# Reshaping a minibinder against a phage protein

The target is a phage protein, or possibly one domain of it: MKQQPLSSACNYGEACELLRSGYVKHVRLSWNVGSDEFFRIASDWCDAGAKIKKDGDNFIISLKGFPVPRQQ

The starting binder is a 92-residue miniprotein: SLKNYIKEIKKYLEELKSKSVDREDIKKILKSIAKILEKILDIIKDSYESSVIITIRRAIRLVRRAPKTFDNDIEDIISFVEIIYDFLEENL

Structure prediction before any mutation:
């Protein structure tokens, strides 16, 4: 299988692990994200070119690049 | 005043919800919201907790990038501005 299309996270630590893995293109923030937490999350990832989409009551963060770890 | 700036953001939120808003209107409204947030920040920076200040700085950056970040989706941008307004009402 090439890349993971969408994964759900139940907290920010899990979302960050998925987003940093290089193998997940889309992460759904599947918990009750408060206003200040939303701004932090959006700020952290939009500098890297991520996009945000609302899906029902939750947001999906979508990364720009493909998730192949290449170098350390 | 602080309350007047927050009311201006509410007015722009209602303008975004109107049925005749095109892509150029969205950009202009978002620019205006960013300017209002900067004025709010100038008023509060010496009298509120750093967490509130940091959140508003983040909001300003996100407003400036919102057409790109939300892929010009008006409903998503409206939801985002609602989060901003709610934050200001709750914390200021």
């Amino acid at each position: 299988m090439k890349q993971q299309p969408l994964s759900s996270a139940c907290n920010y630590g899990e979302a960050c692990e998925l987003l940093r893995s290089g193998y997940v293109k889309h992460v759904r923030l599947s918990w009750n994200v408060g206003s200040d937490e939303f701004f932090r999350i959006a700020s952290d990832w939009c500098d890297a070119g991520a996009k945000i989409k609302k899906d029902g009551d939750n947001f999906i963060i979508s990364l720009k690049g493909f998730p192949v770890p290449r170098q350390q | 005043s602080l309350k007047n700036y927050i009311k201006e953001i509410k007015k722009y939120l209602e303008e975004l919800k109107s049925k005749s808003v095109d892509r150029e209107d969205i950009k202009k409204i978002l620019k205006s919201i960013a300017k209002i947030l900067e004025k709010i920040l100038d008023i509060i920076k010496d009298s509120y907790e750093s967490s509130v200040i940091i959140t508003i700085r983040r909001a300003i950056r996100l407003v400036r990038r919102a057409p790109k970040t939300f892929d010009n989706d008006i409903e998503d941008i409206i939801s985002f501005v609602e989060i901003i307004y709610d934050f200001l009402e709750e914390n200021l």

The site on the target combines a helical face (S35, D36, F38, F39, R40, A42, S43 and C46), loop residues D47 and A50, and strand residues K51 to K54 and F59. The binder meets it with helix 3, helix 4 and the loop between them.

All structures and binding outcomes here are computed, not measured. Each mutant is compared with the parent, the best design up to that point.

## 1. R58N, R65H and I84D

In helix 3, binder R58 lies against target F39, R40 and S43, while R65 touches C46, hydrogen-bonds to its backbone and forms a salt bridge with D47. In helix 4, I84 touches target F39.

With all three swapped, predicted binding stays about level, and the parent is kept. N58 retains target F39 and S43, D84 still reaches F39, and H65 makes no lasting contact. The lost interactions may be dispensable, or the swaps may offset one another.

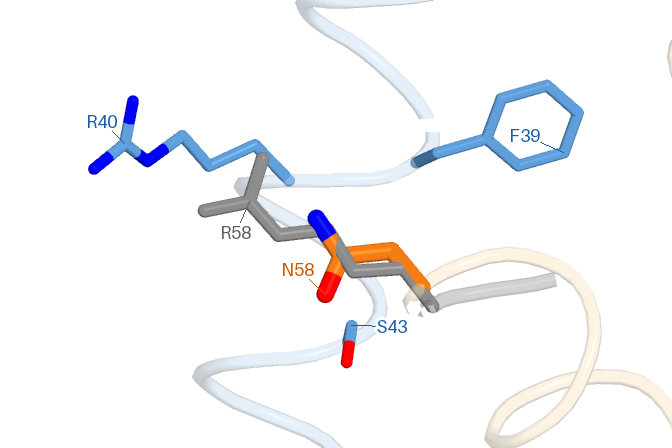
R58N near target F39, R40 and S43, with the old side chain in gray, the new one in orange and target residues in blue. Only one of the repeated predictions is pictured each time, with dashes for its possible hydrogen bonds; the discussion ignores those that don't recur across predictions.

## 2. D76Y

Binder D76, in helix 4, rests against target K53 and K54 and pairs its charge with K53.

D76Y makes predicted binding weaker. The tyrosine touches both lysines and binder S79 gains a hydrogen bond to K54, but the salt bridges from binder positions 73 and 76 to K53 disappear. A bulky, uncharged ring may be a poor fit beside these lysines.

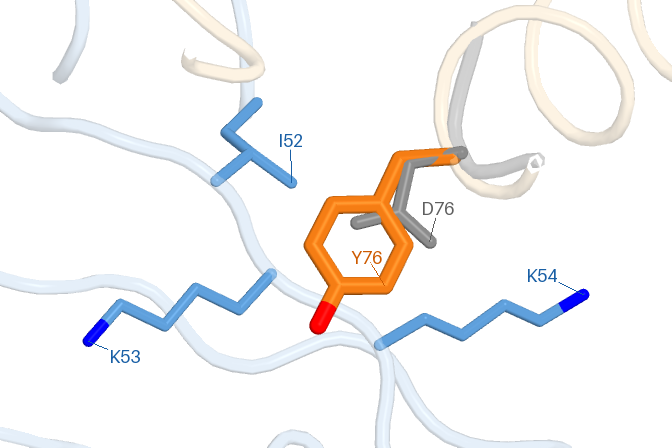
D76Y beside target I52, K53 and K54.

## 3. T55N

Binder T55, in helix 3, touches target D36 and F39.

The modelled interface after T55N is plausibly more stable, and this mutant becomes the parent. N55 has the same neighbors, while binder R65 loses its salt bridge to target D47 and binder F80 loses touch with target F39. An amide may suit this partly polar spot, but the contacts do not explain the gain.

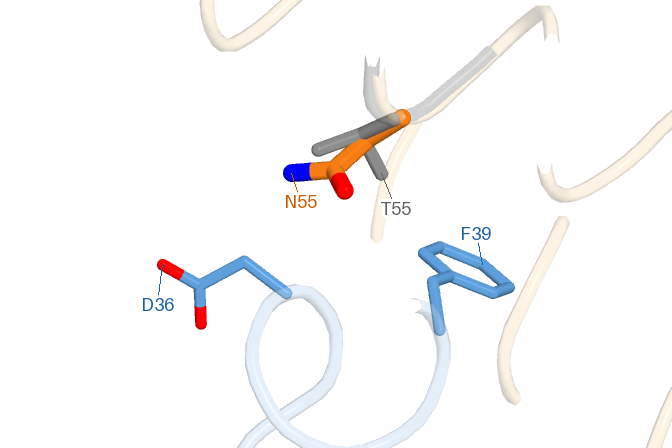
T55N with target D36 and F39.

## 4. R58K, R65Q and I84A

Binder R58 spans target F39, R40 and S43, close to the like charge of R40. R65 hydrogen-bonds to the backbone of target C46, and I84 touches target F39.

Predicted binding drops sharply with these swaps. K58 no longer reaches target R40, Q65 only grazes C46 and D47, and A84 only grazes F39. Shortening all three side chains probably thins the packing, though their separate shares are unknown.

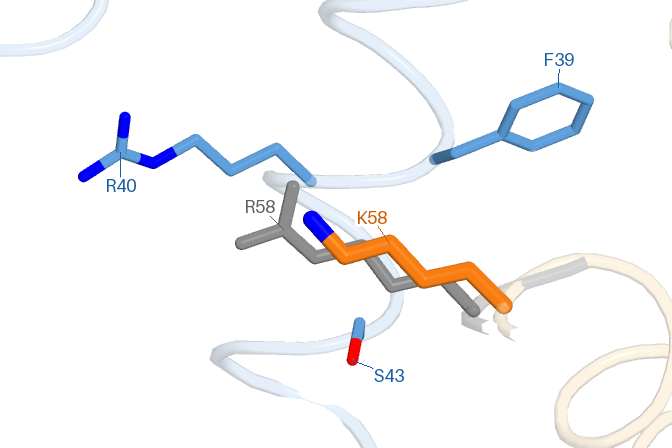
R58K with target F39, R40 and S43.

## 5. A59V, D76L and I83M

Binder A59, in helix 3, sits against target F39, and D76 forms its salt bridge with target K53. I83, in helix 4, nestles among target S35, F38, F39 and F59.

Together these swaps make predicted binding much weaker, and no reliable bound arrangement emerges. Valine could crowd F39, methionine could fit the aromatic cluster poorly, and leucine removes a charge. Any of these might be responsible.

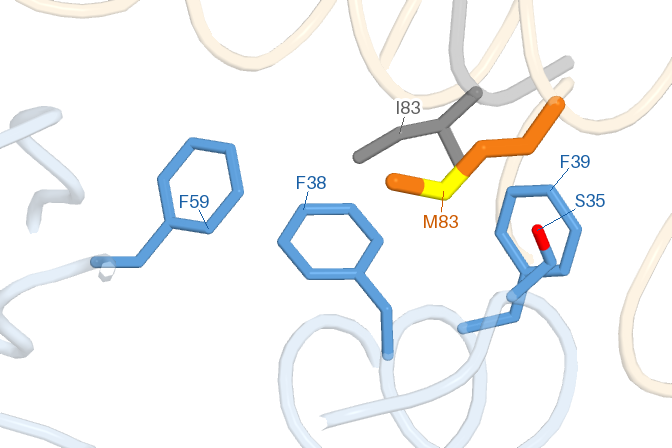
I83M, overlaid on the parent's pose, among target S35, F38, F39 and F59.

## 6. K68L

Binder K68, near the end of helix 3, hydrogen-bonds through its backbone to target K51.

The modelled interface after K68L is plausibly as stable as before, so the parent stays. L68 makes the same bond. A main-chain interaction can survive a change of side chain, which probably explains the tolerance.

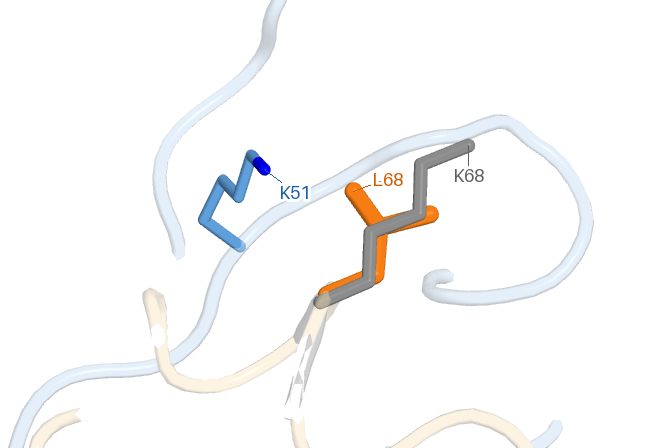
K68L next to target K51.

## 7. L62F

Binder L62, in helix 3, fits against target F39 and A42.

Given L62F, predicted binding falls steeply. F62 keeps A42 but loses F39, and a restored salt bridge from binder R65 to target D47 does not compensate. The space seems to suit a branched aliphatic side chain better than a larger, rigid ring.

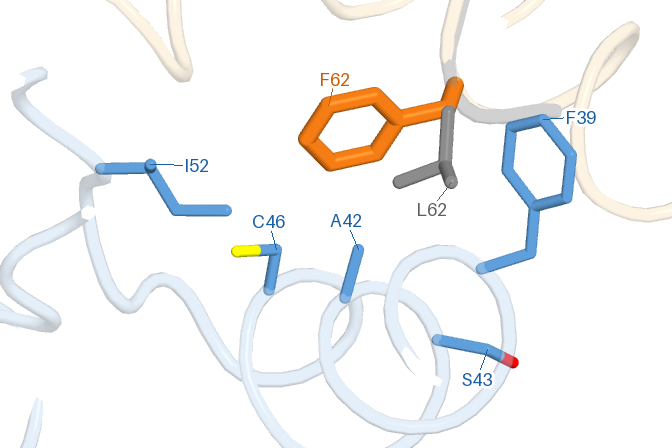
L62F with target F39, A42, S43, C46 and I52.

## 8. I84A

Here the swap at binder I84, which touches target F39, is made alone.

I84A makes predicted binding weaker. Alanine still contacts F39, and binder F80 and R65 regain target F39 and D47 respectively, so the contacts offer no clear explanation. A methyl group may simply fill too little space. The longer aspartate was tolerated in mutant 1, although alongside other swaps.

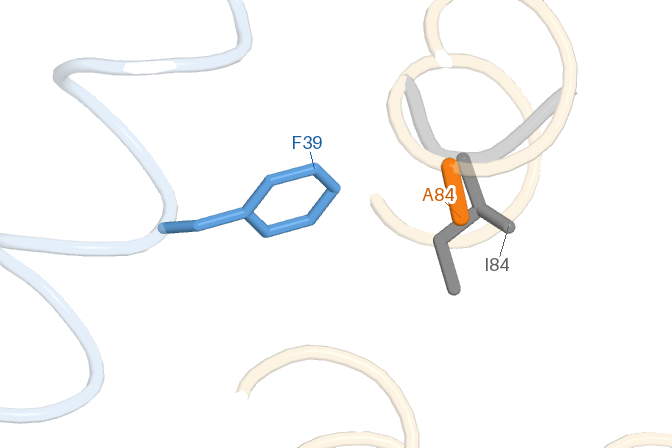
I84A against target F39.

## 9. R58F, F70M and D76N

Binder R58 covers target F39, R40 and S43. F70, at the end of helix 3, touches target I52, and D76 pairs with target K53.

The modelled interface after these swaps is plausibly far less stable. F58 and M70 keep the old neighbors, and N76 adds a hydrogen bond to the backbone of target K54. However, both salt bridges to target K53 vanish, and binder T69 loses its side-on packing against I52. Looser contact along the strand may contribute, but no single swap can be blamed.

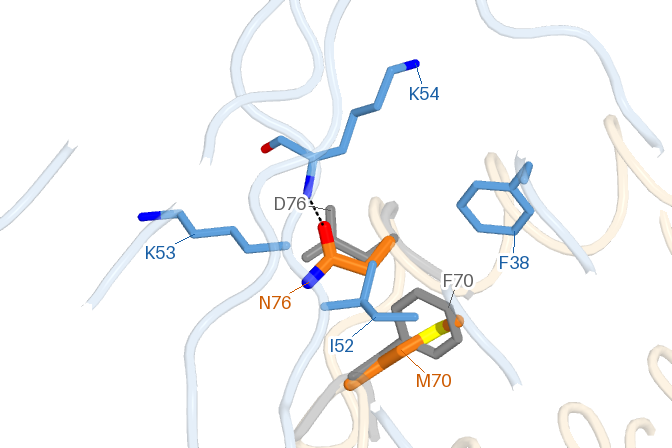
D76N and F70M with target F38, I52, K53 and K54.

## 10. R58E, F70M and F87A

Binder R58 lies near target R40, F70 rests on target I52, and F87, in helix 4, covers target S35 and F39.

Predicted binding drops greatly, and the binder has no dependable placement on the target. Glutamate could in principle attract R40, but any such benefit is hidden in a mutant that also removes two aromatic rings.

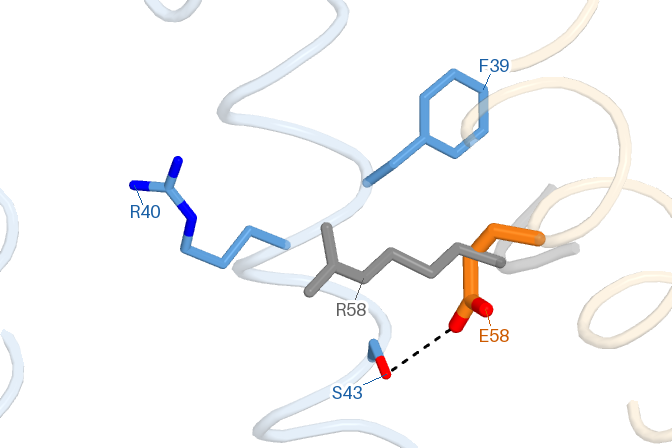
R58E near target F39, R40 and S43.

## 11. N55I, R58K and D71W

Binder N55 touches target D36 and F39, and R58 touches F39, R40 and S43. D71, in the binder's loop, forms a salt bridge with target K51.

This combination makes predicted binding much weaker. I55 keeps its neighbors, K58 loses target F39, and W71 trades the salt bridge for a hydrogen bond to the backbone of target I52. Binder T69 also leaves target C46. The cost may be spread across these losses.

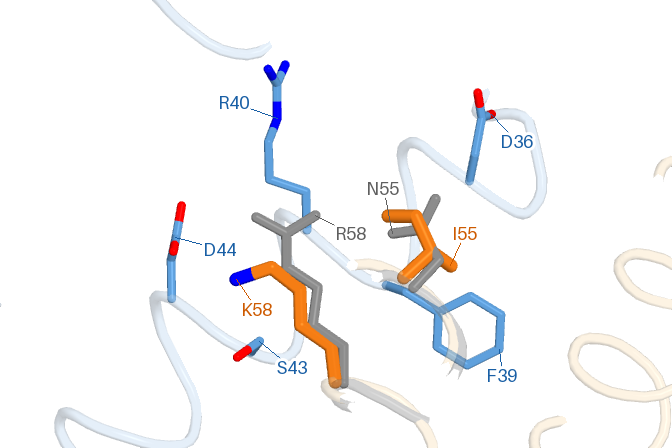
R58K and N55I with target D36, F39, R40, S43 and D44.

## 12. F87L

Binder F87 lays its ring against target S35 and F39.

The modelled interface after F87L is plausibly far less stable, with no trustworthy bound structure. Leucine is also hydrophobic, so that property alone appears insufficient. The broad, flat face of phenylalanine probably matters.

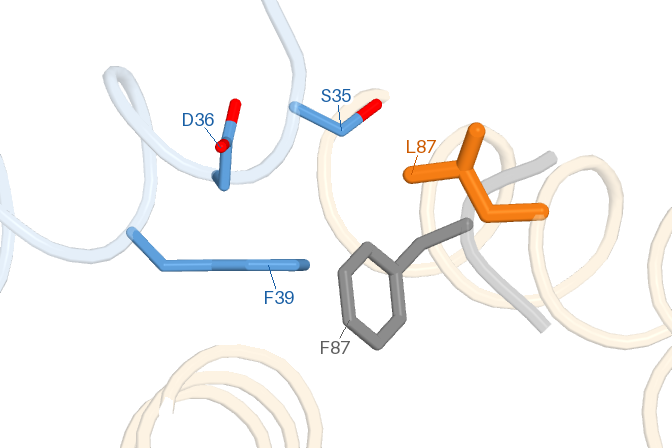
F87L, overlaid on the parent's pose, with target S35, D36 and F39.

## 13. D76R

This swap reverses the charge of binder D76, which sits against target K53 and K54.

Predicted binding drops sharply, and the complex cannot be modelled with confidence. A long, positive side chain beside two lysines probably brings both repulsion and crowding.

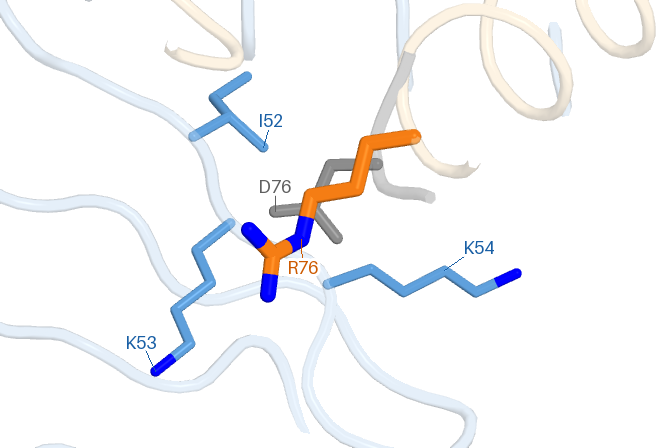
D76R beside target I52, K53 and K54.

## 14. F80E

Binder F80, in helix 4, leans on target F38.

F80E makes predicted binding much weaker. The glutamate finds no consistent partner, binder T69 stops packing against target I52, and binder D76 slips off K54. Replacing a ring with a charge beside this hydrophobic patch likely unsettles the surrounding interface too.

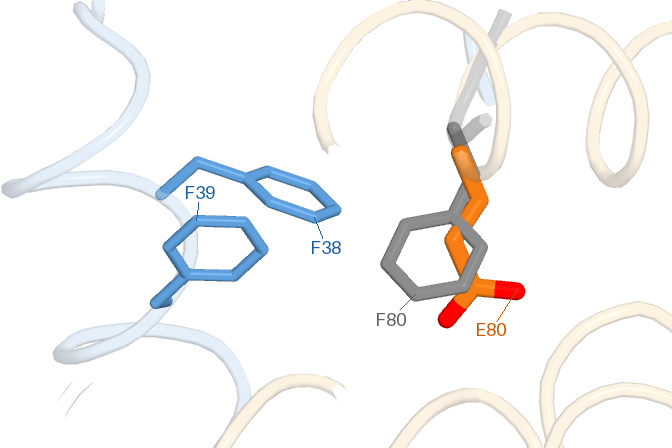
F80E near target F38 and F39.

## 15. I53V, L62I and D76A

Binder I53, in helix 3, has no regular contact with the target. L62 touches target F39 and A42, and D76 pairs with target K53.

The modelled interface after these swaps is plausibly more stable, and all three pass into the new parent. V53 stays clear of the target, I62 adds target S43 to its contacts, and A76 still touches K53. Binder R65 now packs against target C46 and pairs with D47, while binder D73 exchanges its salt bridge for a hydrogen bond to the backbone of target K54.

The credit cannot be divided, but the salt bridges to K53 appear dispensable here. Bulk may therefore have been part of the trouble with tyrosine and arginine at position 76.

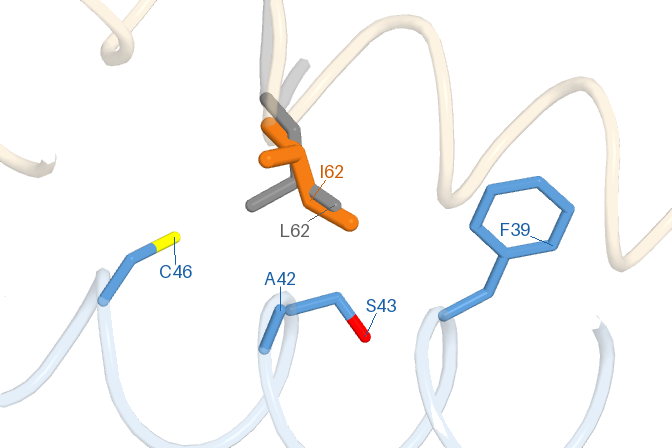
L62I with target F39, A42, S43 and C46.

## 16. F87H

Binder F87, which covers target S35 and F39, is swapped for a smaller, more polar ring.

Predicted binding falls greatly with F87H. Histidine keeps F39 but loses S35, and a new hydrogen bond from binder N55 to target D36 does not make up the difference. Taken with F87L, this suggests a need for a ring that is both large and nonpolar.

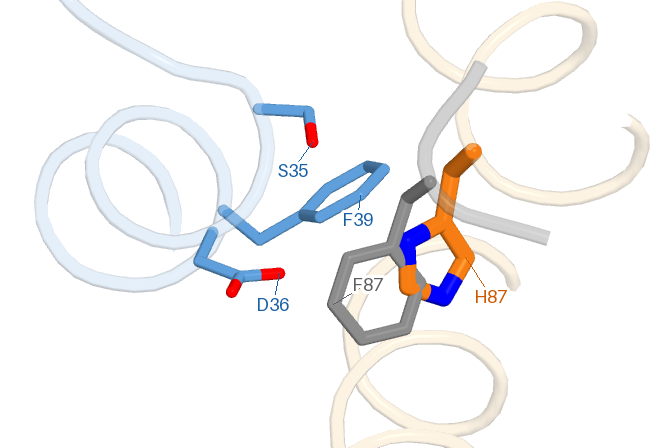
F87H with target S35, D36 and F39.

## 17. T69L

Binder T69, in helix 3, lies against target C46 and I52 and shares a main-chain hydrogen bond with I52.

T69L makes predicted binding stronger, and the swap is kept. Leucine preserves these contacts, while binder R61 gains hydrogen bonds to the side chain and backbone of target S43 and packs against C46. The larger, nonpolar side chain probably fills the space between C46 and I52 better, helping helix 3 settle.

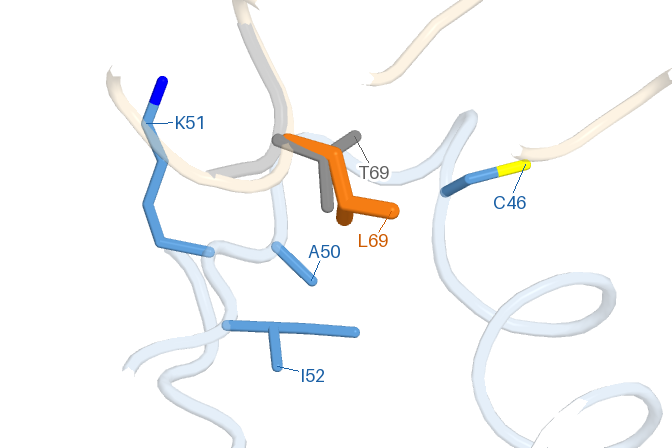
T69L with target C46, A50, K51 and I52.

## What the target wants

The best design overall is mutant 17, which carries I53V, T55N, L62I, T69L and D76A. Its interface is modelled with confidence, and its predicted binding is far better than that of the starting binder.

Its sequence is: SLKNYIKEIKKYLEELKSKSVDREDIKKILKSIAKILEKILDIIKDSYESSVVINIRRAIRIVRRAPKLFDNDIEAIISFVEIIYDFLEENL

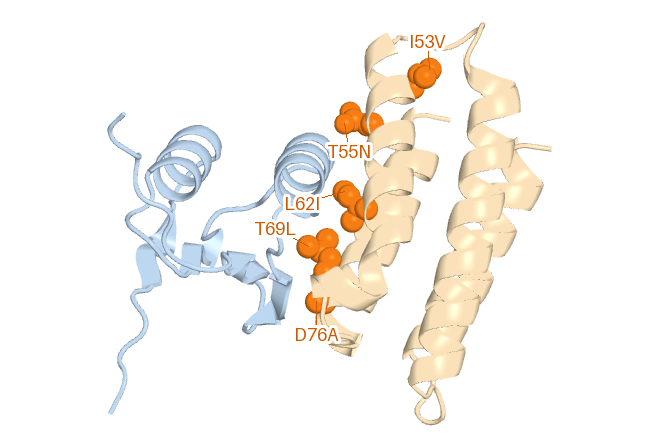
The final complex, with the target in pale blue, the binder in pale orange and the side chains that differ from the start as orange spheres.

The predictions favor close hydrophobic packing around target F38 and F39. On helix 4, this means phenylalanine at binder positions 80 and 87 and isoleucine over alanine at 84. On helix 3, they favor isoleucine or leucine at 62, asparagine over threonine at 55, and leucine at 69 against target C46 and I52. Binder A59, F70 and I83 also line the interface, but were changed only in combinations, so their needs are less certain.

At the polar rim, binder R61 and R65 pair with target D47, although the R65 bridge comes and goes without tracking the outcome. Binder positions 68 and 69 make backbone hydrogen bonds to the target's strand, and 68 accepts either lysine or leucine. Position 76, beside the target's lysines, appears to suit alanine or aspartate.

The predictions argue against phenylalanine at binder position 62, a bulky or positive side chain at 76, an acid at 80, and a smaller or more polar substitute for the ring at 87.